Engineer: The target is a DUF3606 domain-containing protein from Hyphomicrobiales, with this sequence: MNLDRPTDDAEDQPYEPAFFASKYGLPPRLAKTMIEANGGGRRACDAAAATYLRYVALRRRRGG

The starting minibinder is: SEEEYRRENGAYLAWVLQQAKEMPEAEAPAGPVPLPTRGQIHSFARLLLSATSNPELRRLTREMVEAVDKVDSAEDRDRILEEYIQKLERVAAQ

Structure prediction before any mutation:
């Protein structure tokens, strides 16, 4: 499986889970899992959150 | 724990997907949500693979990524995302 790796050379530490959760309105457990899954790189975490929010939009259109 | 056992059997992935259905209206995006890029779907796939050890759910996630890699338009990527999310939801609910 070939997964793109976004640039992740941010100067700061990986996201704090609470900050990431607040930034995107995510449940804390979901935010923590996104960080763990994406290795702490902020660009990859932002990308995962963006896709999740797209999924939210798709589900809401179906009336769910 | 029972929660860890359910993650291994797909229940945690079902919970992840259920959060999208239950997001409070105040927290939902206010405007149009952009269509996804290939890299965005790849990072989402990493989340999905972290949420389950179930082989069928993992296979579907990998198939989604492979399908996304073979198309060139955001509209096609969005269609693939929607198709595979529905498949994942059905399998995870079993």
């Amino acid at each position: 499986m070939n997964l793109d790796r976004p640039t992740d050379d941010a100067e700061d530490q990986p996201y704090e889970p609470a900050f990431f959760a607040s930034k995107y309105g995510l449940p804390p457990r979901l935010a923590k899992t996104m960080i763990e899954a994406n290795g702490g790189g902020r660009r990859a975490c932002d990308a995962a959150a963006a896709t999740y929010l797209r999924y939210v939009a798709l589900r809401r259109r179906r009336g769910g | 724990s029972e929660e860890e056992y359910r993650r291994e059997n797909g229940a945690y992935l079902a919970w992840v997907l259920q959060q999208a259905k239950e997001m409070p209206e105040a927290e939902a995006p206010a405007g149009p949500v952009p269509l996804p890029t290939r890299g965005q779907i790849h990072s989402f796939a990493r989340l999905l693979l972290s949420a389950t050890s179930n082989p069928e759910l993992r296979r579907l996630t990998r198939e989604m990524v492979e399908a996304v890699d073979k198309v060139d338009s955001a509209e096609d990527r969005d269609r693939i995302l929607e198709e595979y999310i529905q498949k994942l939801e059905r399998v995870a609910a079993q």

Analyst: All structures and binding effects here are model predictions, not experimental findings.

Engineer: True or false: P24A strengthens binding to the target.

Analyst: True, predicted binding improves, and this candidate becomes the parent, the best design so far. Binder Pro24, in helix 2, has no steady target contact. Ala24 rests against target Arg59 and Arg60, with a backbone hydrogen bond to the latter. Removing proline may let the helix settle against these arginines.

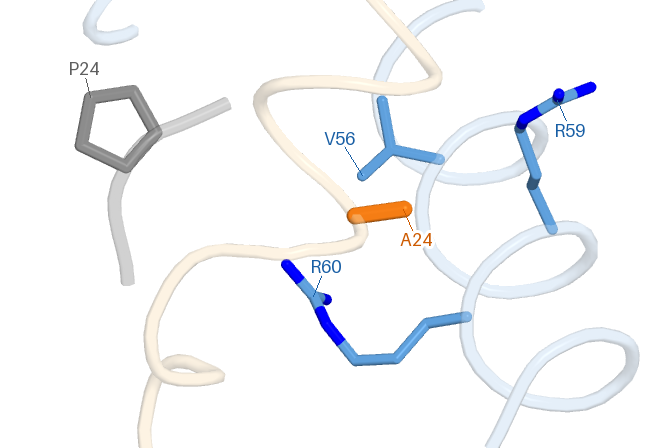
P24A near target Val56, Arg59 and Arg60 (blue), with the old side chain gray, the new one orange and the old binder laid onto the new pose. Only one of the repeated predictions is pictured each time, with dashes for its possible hydrogen bonds; the text goes by what most predictions agree on, which may be fewer bonds.

Engineer: Imagine a candidate that differs from the parent only by G39E. How would its affinity compare?

Analyst: Predicted affinity is comparable, so the parent stays. Binder Gly39, in helix 3, only grazes target Pro6 and Ala47. Glu39 forms a salt bridge with target Arg43, but the cost of drawing both charges away from water may cancel the benefit.

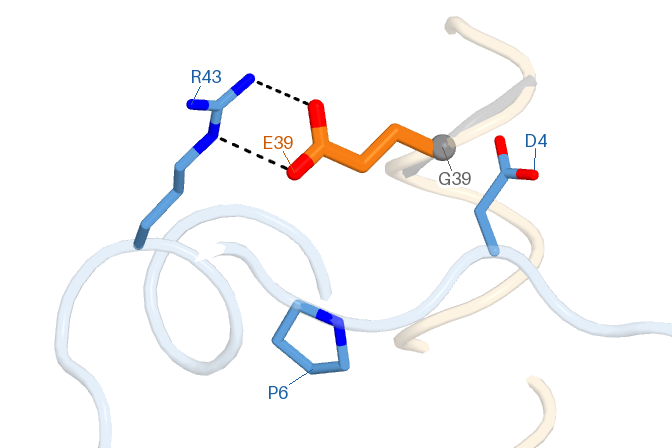
G39E with target Asp4, Pro6 and Arg43.

Engineer: Should A28Y/Q40T/L81Y be avoided?

Analyst: Not necessarily; it is predicted to be neutral, and is not kept. In the binder's loop, Tyr28 trades alanine's packing against target Arg60 for a backbone hydrogen bond. Binder Thr40 in helix 3 and Tyr81 in helix 5 each add a hydrogen bond to target Thr51, and Tyr81 also reaches target Tyr55. The new bonds may simply replace bonds to water.

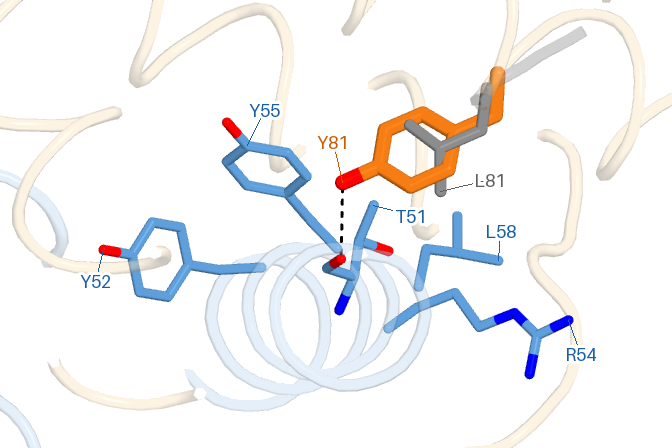
L81Y among target Thr51, Tyr52, Arg54, Tyr55 and Leu58.

Engineer: What does E27G/V65M/I85M do to the strength of the complex?

Analyst: It strengthens it greatly in the model, making this the new parent. Binder Glu27 hardly meets target Arg60, whereas Gly27 makes a backbone hydrogen bond to it, perhaps because glycine lets the loop bend closer. In binder helix 4, Met65 loses valine's contacts with target Met1 and Leu3. In helix 5, Met85 lies against target Tyr55, as isoleucine does. This candidate alone cannot apportion the credit.

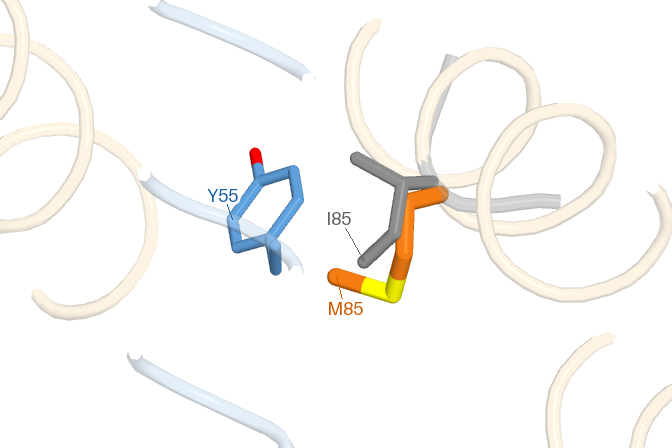
I85M beside target Tyr55.

Engineer: True or false: K21L/L81H/E89M strengthens binding.

Analyst: False; predicted binding gets far weaker, and the parent stays. There, binder Lys21 leans on target Arg59, and binder Leu81 fits against target Thr51, Arg54 and Leu58. Binder Glu89 hydrogen-bonds to target Tyr55 and forms salt bridges with Arg59 and Arg62. The candidate cannot be placed reliably on the target, so its contacts are unknown. Losing the acid is a plausible cause, but is not isolated.

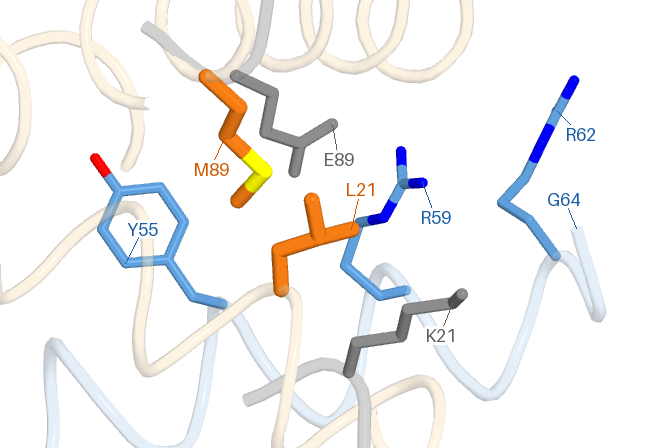
E89M and K21L with target Tyr55, Arg59, Arg62 and Gly64.

Engineer: Imagine the parent with only A24D changed. How would its affinity compare?

Analyst: Its predicted affinity is much lower, so alanine stays. Binder Asp24 gains a salt bridge with target Arg60 but loses alanine's contact with Arg59. That arginine also loses its backbone hydrogen bond with binder Leu17 and its packing with binder Glu89. Aspartate favors helices less than alanine and may unsettle this patch despite its complementary charge.

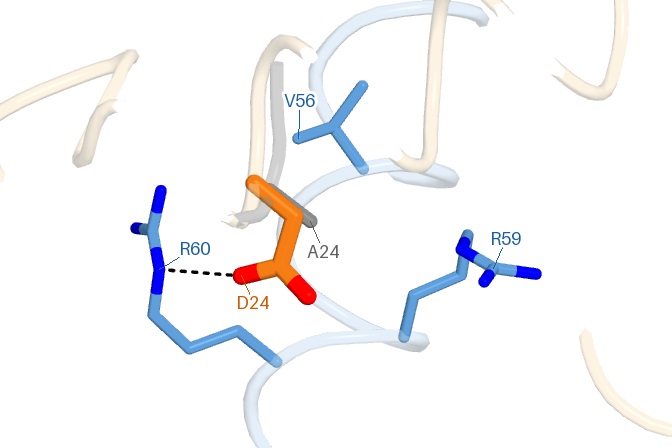
A24D near target Val56, Arg59 and Arg60.

Engineer: Should Y12I be avoided?

Analyst: Not necessarily; modelled binding is about the same, and the parent is retained. Binder Tyr12, in helix 2, touches target Arg29 and hydrogen-bonds to Thr33, while Ile12 has no lasting contact. Those interactions appear dispensable, or are offset by small adjustments elsewhere.

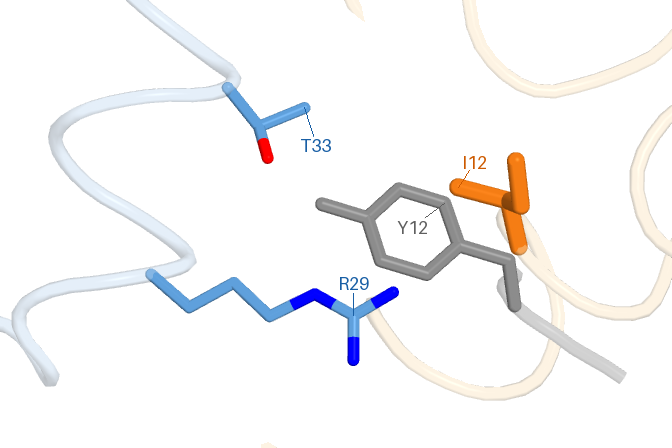
Y12I with target Arg29 and Thr33.

Engineer: What does M65V do to the strength of the complex?

Analyst: It is predicted to strengthen it, and this becomes the parent. Neither methionine nor the restored valine at binder position 65 steadily touches the target here, so direct contacts do not explain the gain. Valine may suit the binder's own fold better. The result suggests that the earlier triple owes its advantage to E27G, I85M or both.

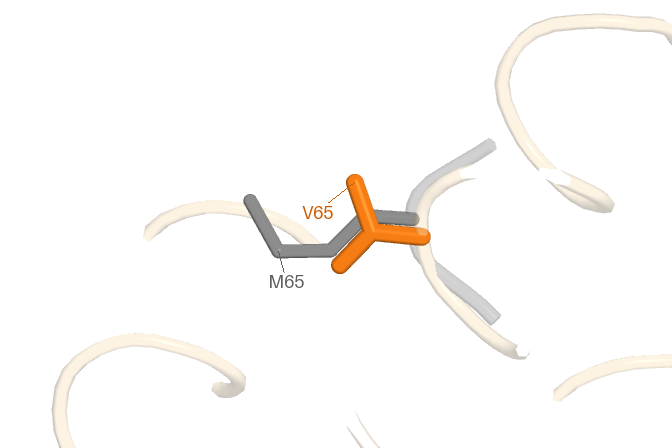
M65V, with no target residue close enough to be drawn.

Engineer: True or false: L17W strengthens binding.

Analyst: False; computed binding gets far weaker, so leucine stays. Binder Leu17, in helix 2, sits against target Tyr55 and makes a backbone hydrogen bond to Arg59. Trp17 still meets Tyr55, but that bond disappears, as does binder Ala20's contact with Tyr55. The bulky ring probably disturbs how the helix seats.

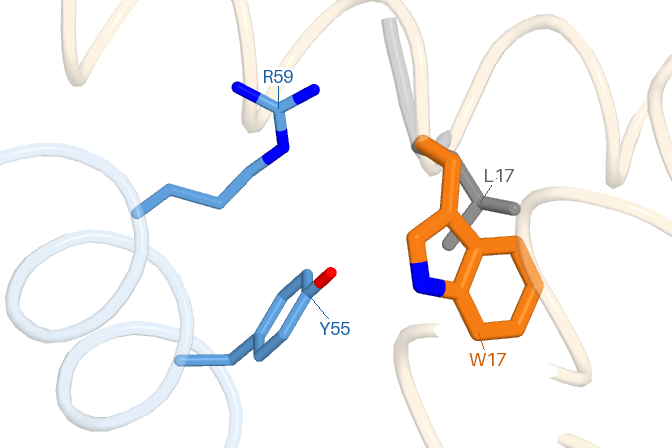
L17W beside target Tyr55 and Arg59.

Engineer: Imagine P29I as the only substitution. How would affinity compare with the parent's?

Analyst: It is expected to be roughly unchanged, so the parent stands. Binder Pro29 touches target Val56 and Ala57 and has a backbone hydrogen bond to Arg60. Ile29 instead covers target Leu53 and Val56, apparently an even trade for the loop on this hydrophobic patch.

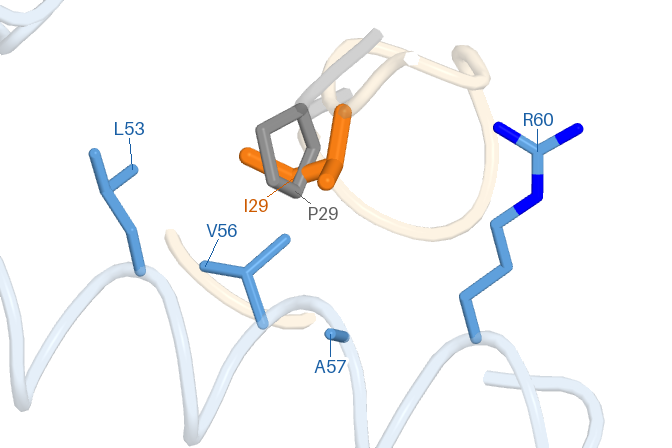
P29I with target Leu53, Val56, Ala57 and Arg60.

Engineer: Should P29V/R46E/L81F be avoided?

Analyst: Yes, predicted binding drops sharply, and it is set aside. Binder Val29 exchanges target Ala57 for Leu53, while binder Phe81 adds contact with target Tyr55. In binder helix 3, Glu46 loses arginine's hydrogen bond to target Asn38 and scarcely reaches the surface. Binder Gly27 also loses its bond to target Arg60. Similar substitutions at 29 and 81 are tolerated in other candidates, which casts suspicion on R46E without isolating it.

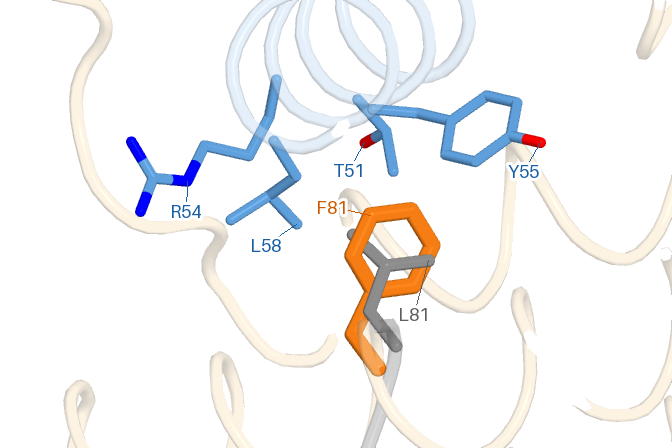
L81F among target Thr51, Arg54, Tyr55 and Leu58.

Engineer: What does I41V do to the strength of the complex?

Analyst: Nothing notable in the prediction, so the parent stays. Binder Ile41, in helix 3, only brushes target Thr51, and Val41 does likewise. Trimming a carbon from such a marginal contact presumably costs little.

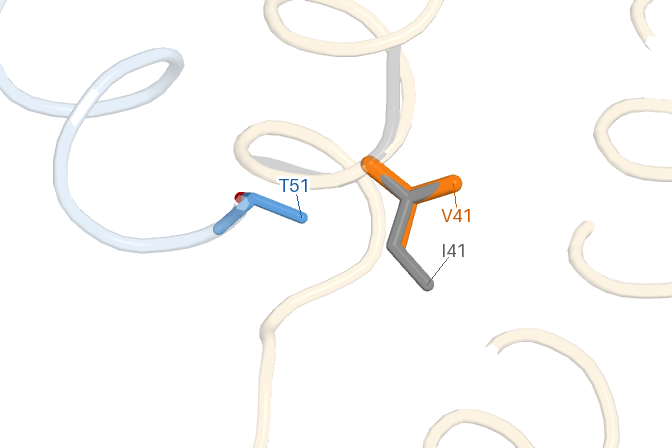
I41V near target Thr51.

Engineer: True or false: L17M/Q19H/Q40S strengthens binding.

Analyst: False; predicted binding is essentially unchanged, and none is carried forward. Binder Met17 preserves leucine's contacts with target Tyr55 and Arg59, suggesting that a flexible chain fits where tryptophan is too bulky. Binder His19 meets target Pro27 as glutamine does. Binder Ser40 adds a hydrogen bond to target Thr51, again with no net gain.

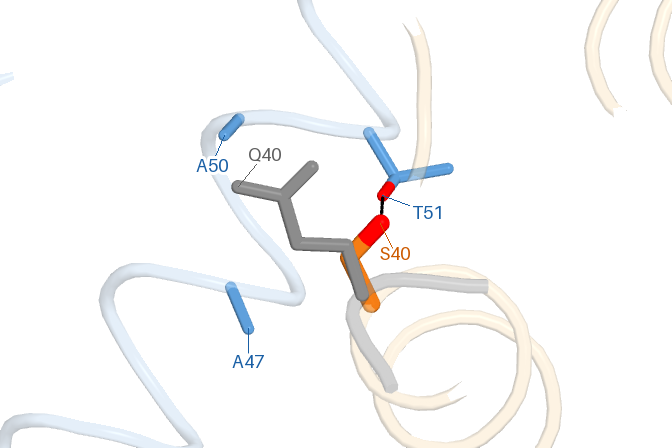
Q40S with target Ala47, Ala50 and Thr51.

Engineer: Imagine a candidate differing only by E89D. How would its affinity compare?

Analyst: Modelled affinity is lower than the parent's, so glutamate stays. Binder Glu89, in helix 5, engages target Tyr55, Arg59 and Arg62 together. Asp89 retains only the salt bridge to Arg59. The charge is the same, so the shorter reach is the likely problem.

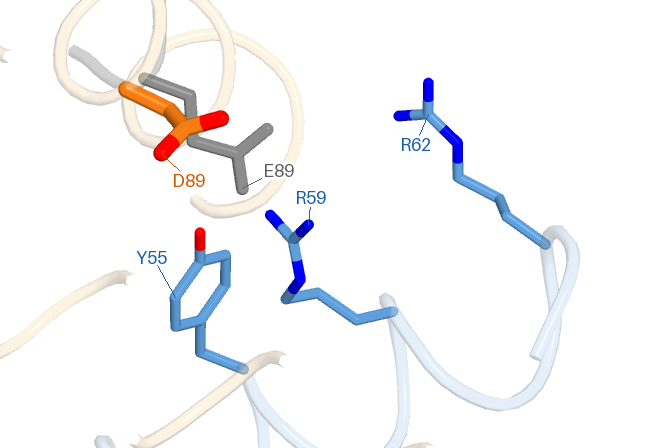
E89D with target Tyr55, Arg59 and Arg62.

Engineer: Should Q86R be avoided?

Analyst: Not necessarily; it is neutral in the model, and the parent is unchanged. Binder Gln86, in helix 5, lies alongside target Arg62. Arg86 keeps that contact while bringing two positive charges close. Water and flexible side chains may soften the repulsion.

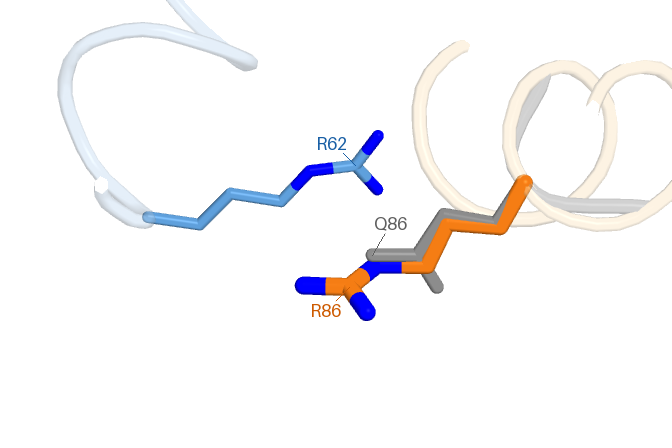
Q86R beside target Arg62.

Engineer: What does K21Y do to the strength of the complex?

Analyst: Nothing notable is predicted, so lysine stays. At binder position 21, in helix 2, both side chains rest against target Arg59, suggesting that this contact needs no charge. Elsewhere, binder Arg38 gains a salt bridge with target Asp4, while binder Arg46 loses its bond to target Asn38.

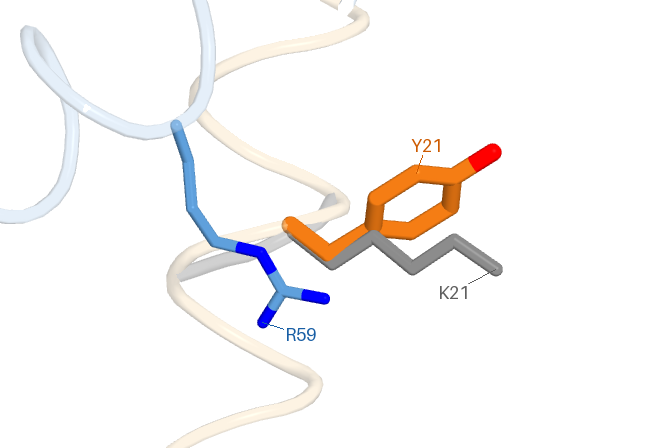
K21Y beside target Arg59.

Engineer: True or false: A24L/V33Q/L47K strengthens binding.

Analyst: False; predicted binding gets far weaker, and the parent stays. Binder Leu24 keeps alanine's contacts, but Gln33 in the loop loses valine's packing and backbone hydrogen bond with target Arg54. Binder Leu47, in helix 3, nestles against target Leu30, Thr33 and Met34, whereas Lys47 meets target Asn38 instead, and the whole pose shifts. A charge probably suits that largely hydrophobic patch poorly, though the substitutions cannot be separated.

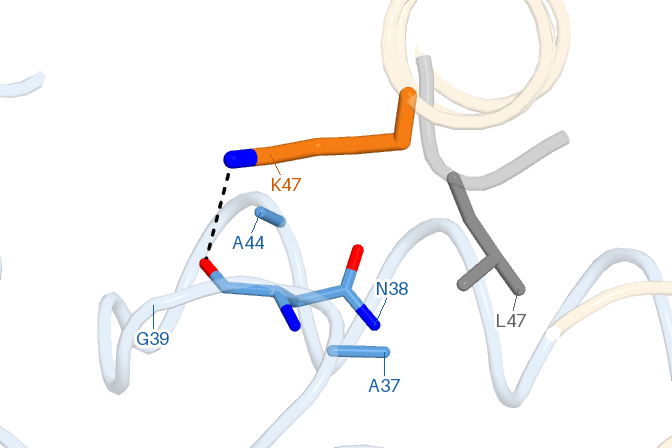
L47K with target Ala37, Asn38, Gly39 and Ala44, the old binder laid onto the new pose.

Engineer: Imagine changing only F44M. How would affinity compare with the parent's?

Analyst: It is predicted to be much lower, so phenylalanine stays. Binder Phe44, in helix 3, presses against target Thr51 and Tyr52. Met44 has the same neighbors, yet binder Tyr12 and Leu17 lose hydrogen bonds to target Arg29 and Arg59, respectively. The rigid ring may fill this space better and help hold helix 2 in place.

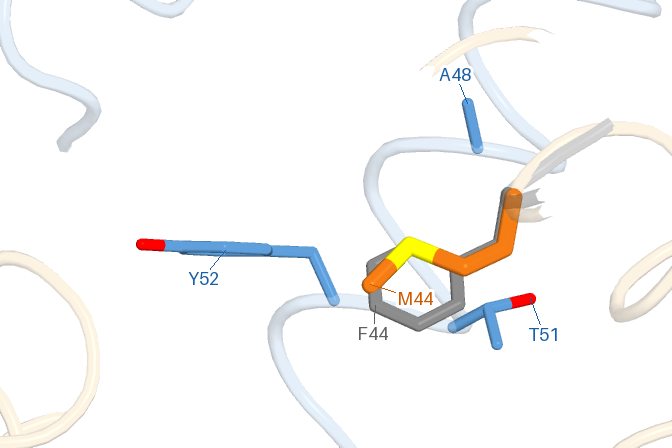
F44M with target Ala48, Thr51 and Tyr52.

Engineer: Which candidate ranks best overall?

Analyst: The one carrying P24A/E27G/I85M, with position 65 back at its starting valine. It is predicted to bind far better than the start, with a confidently modelled interface. Its sequence is: SEEEYRRENGAYLAWVLQQAKEMAEAGAPAGPVPLPTRGQIHSFARLLLSATSNPELRRLTREMVEAVDKVDSAEDRDRILEEYMQKLERVAAQ

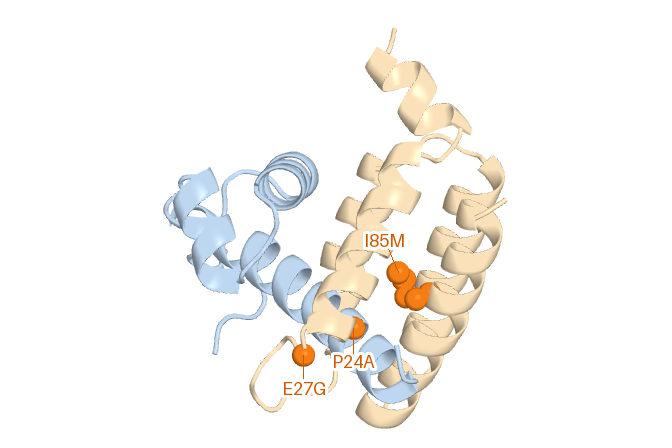
The whole final complex, with the target pale blue, the binder pale orange and the side chains that differ from the start as orange spheres.

Engineer: What does this target want from a binder?

Analyst: The predictions favor well-fitted hydrophobic side chains around target Thr51, Tyr52 and Tyr55: an aromatic ring at binder position 44 and leucine or methionine at 17. Beside target Arg59, Arg60 and Arg62, they favor alanine at binder position 24 and glutamate's full reach at 89. Binder Gly27 and Met85 are favored as a pair, and valine is preferred to methionine at 65. Binder Val33, Arg46 and Leu47 seem worth keeping, though that evidence comes only from combined substitutions.

The predictions argue against tryptophan at binder position 17, proline or aspartate at 24, methionine at 44, a shorter acid at 89 and, less certainly, a charge at 47. Binder positions 12, 19, 21, 29, 39, 40, 41 and 86 tolerate some change, but an extra salt bridge or hydrogen bond does not by itself ensure stronger predicted binding.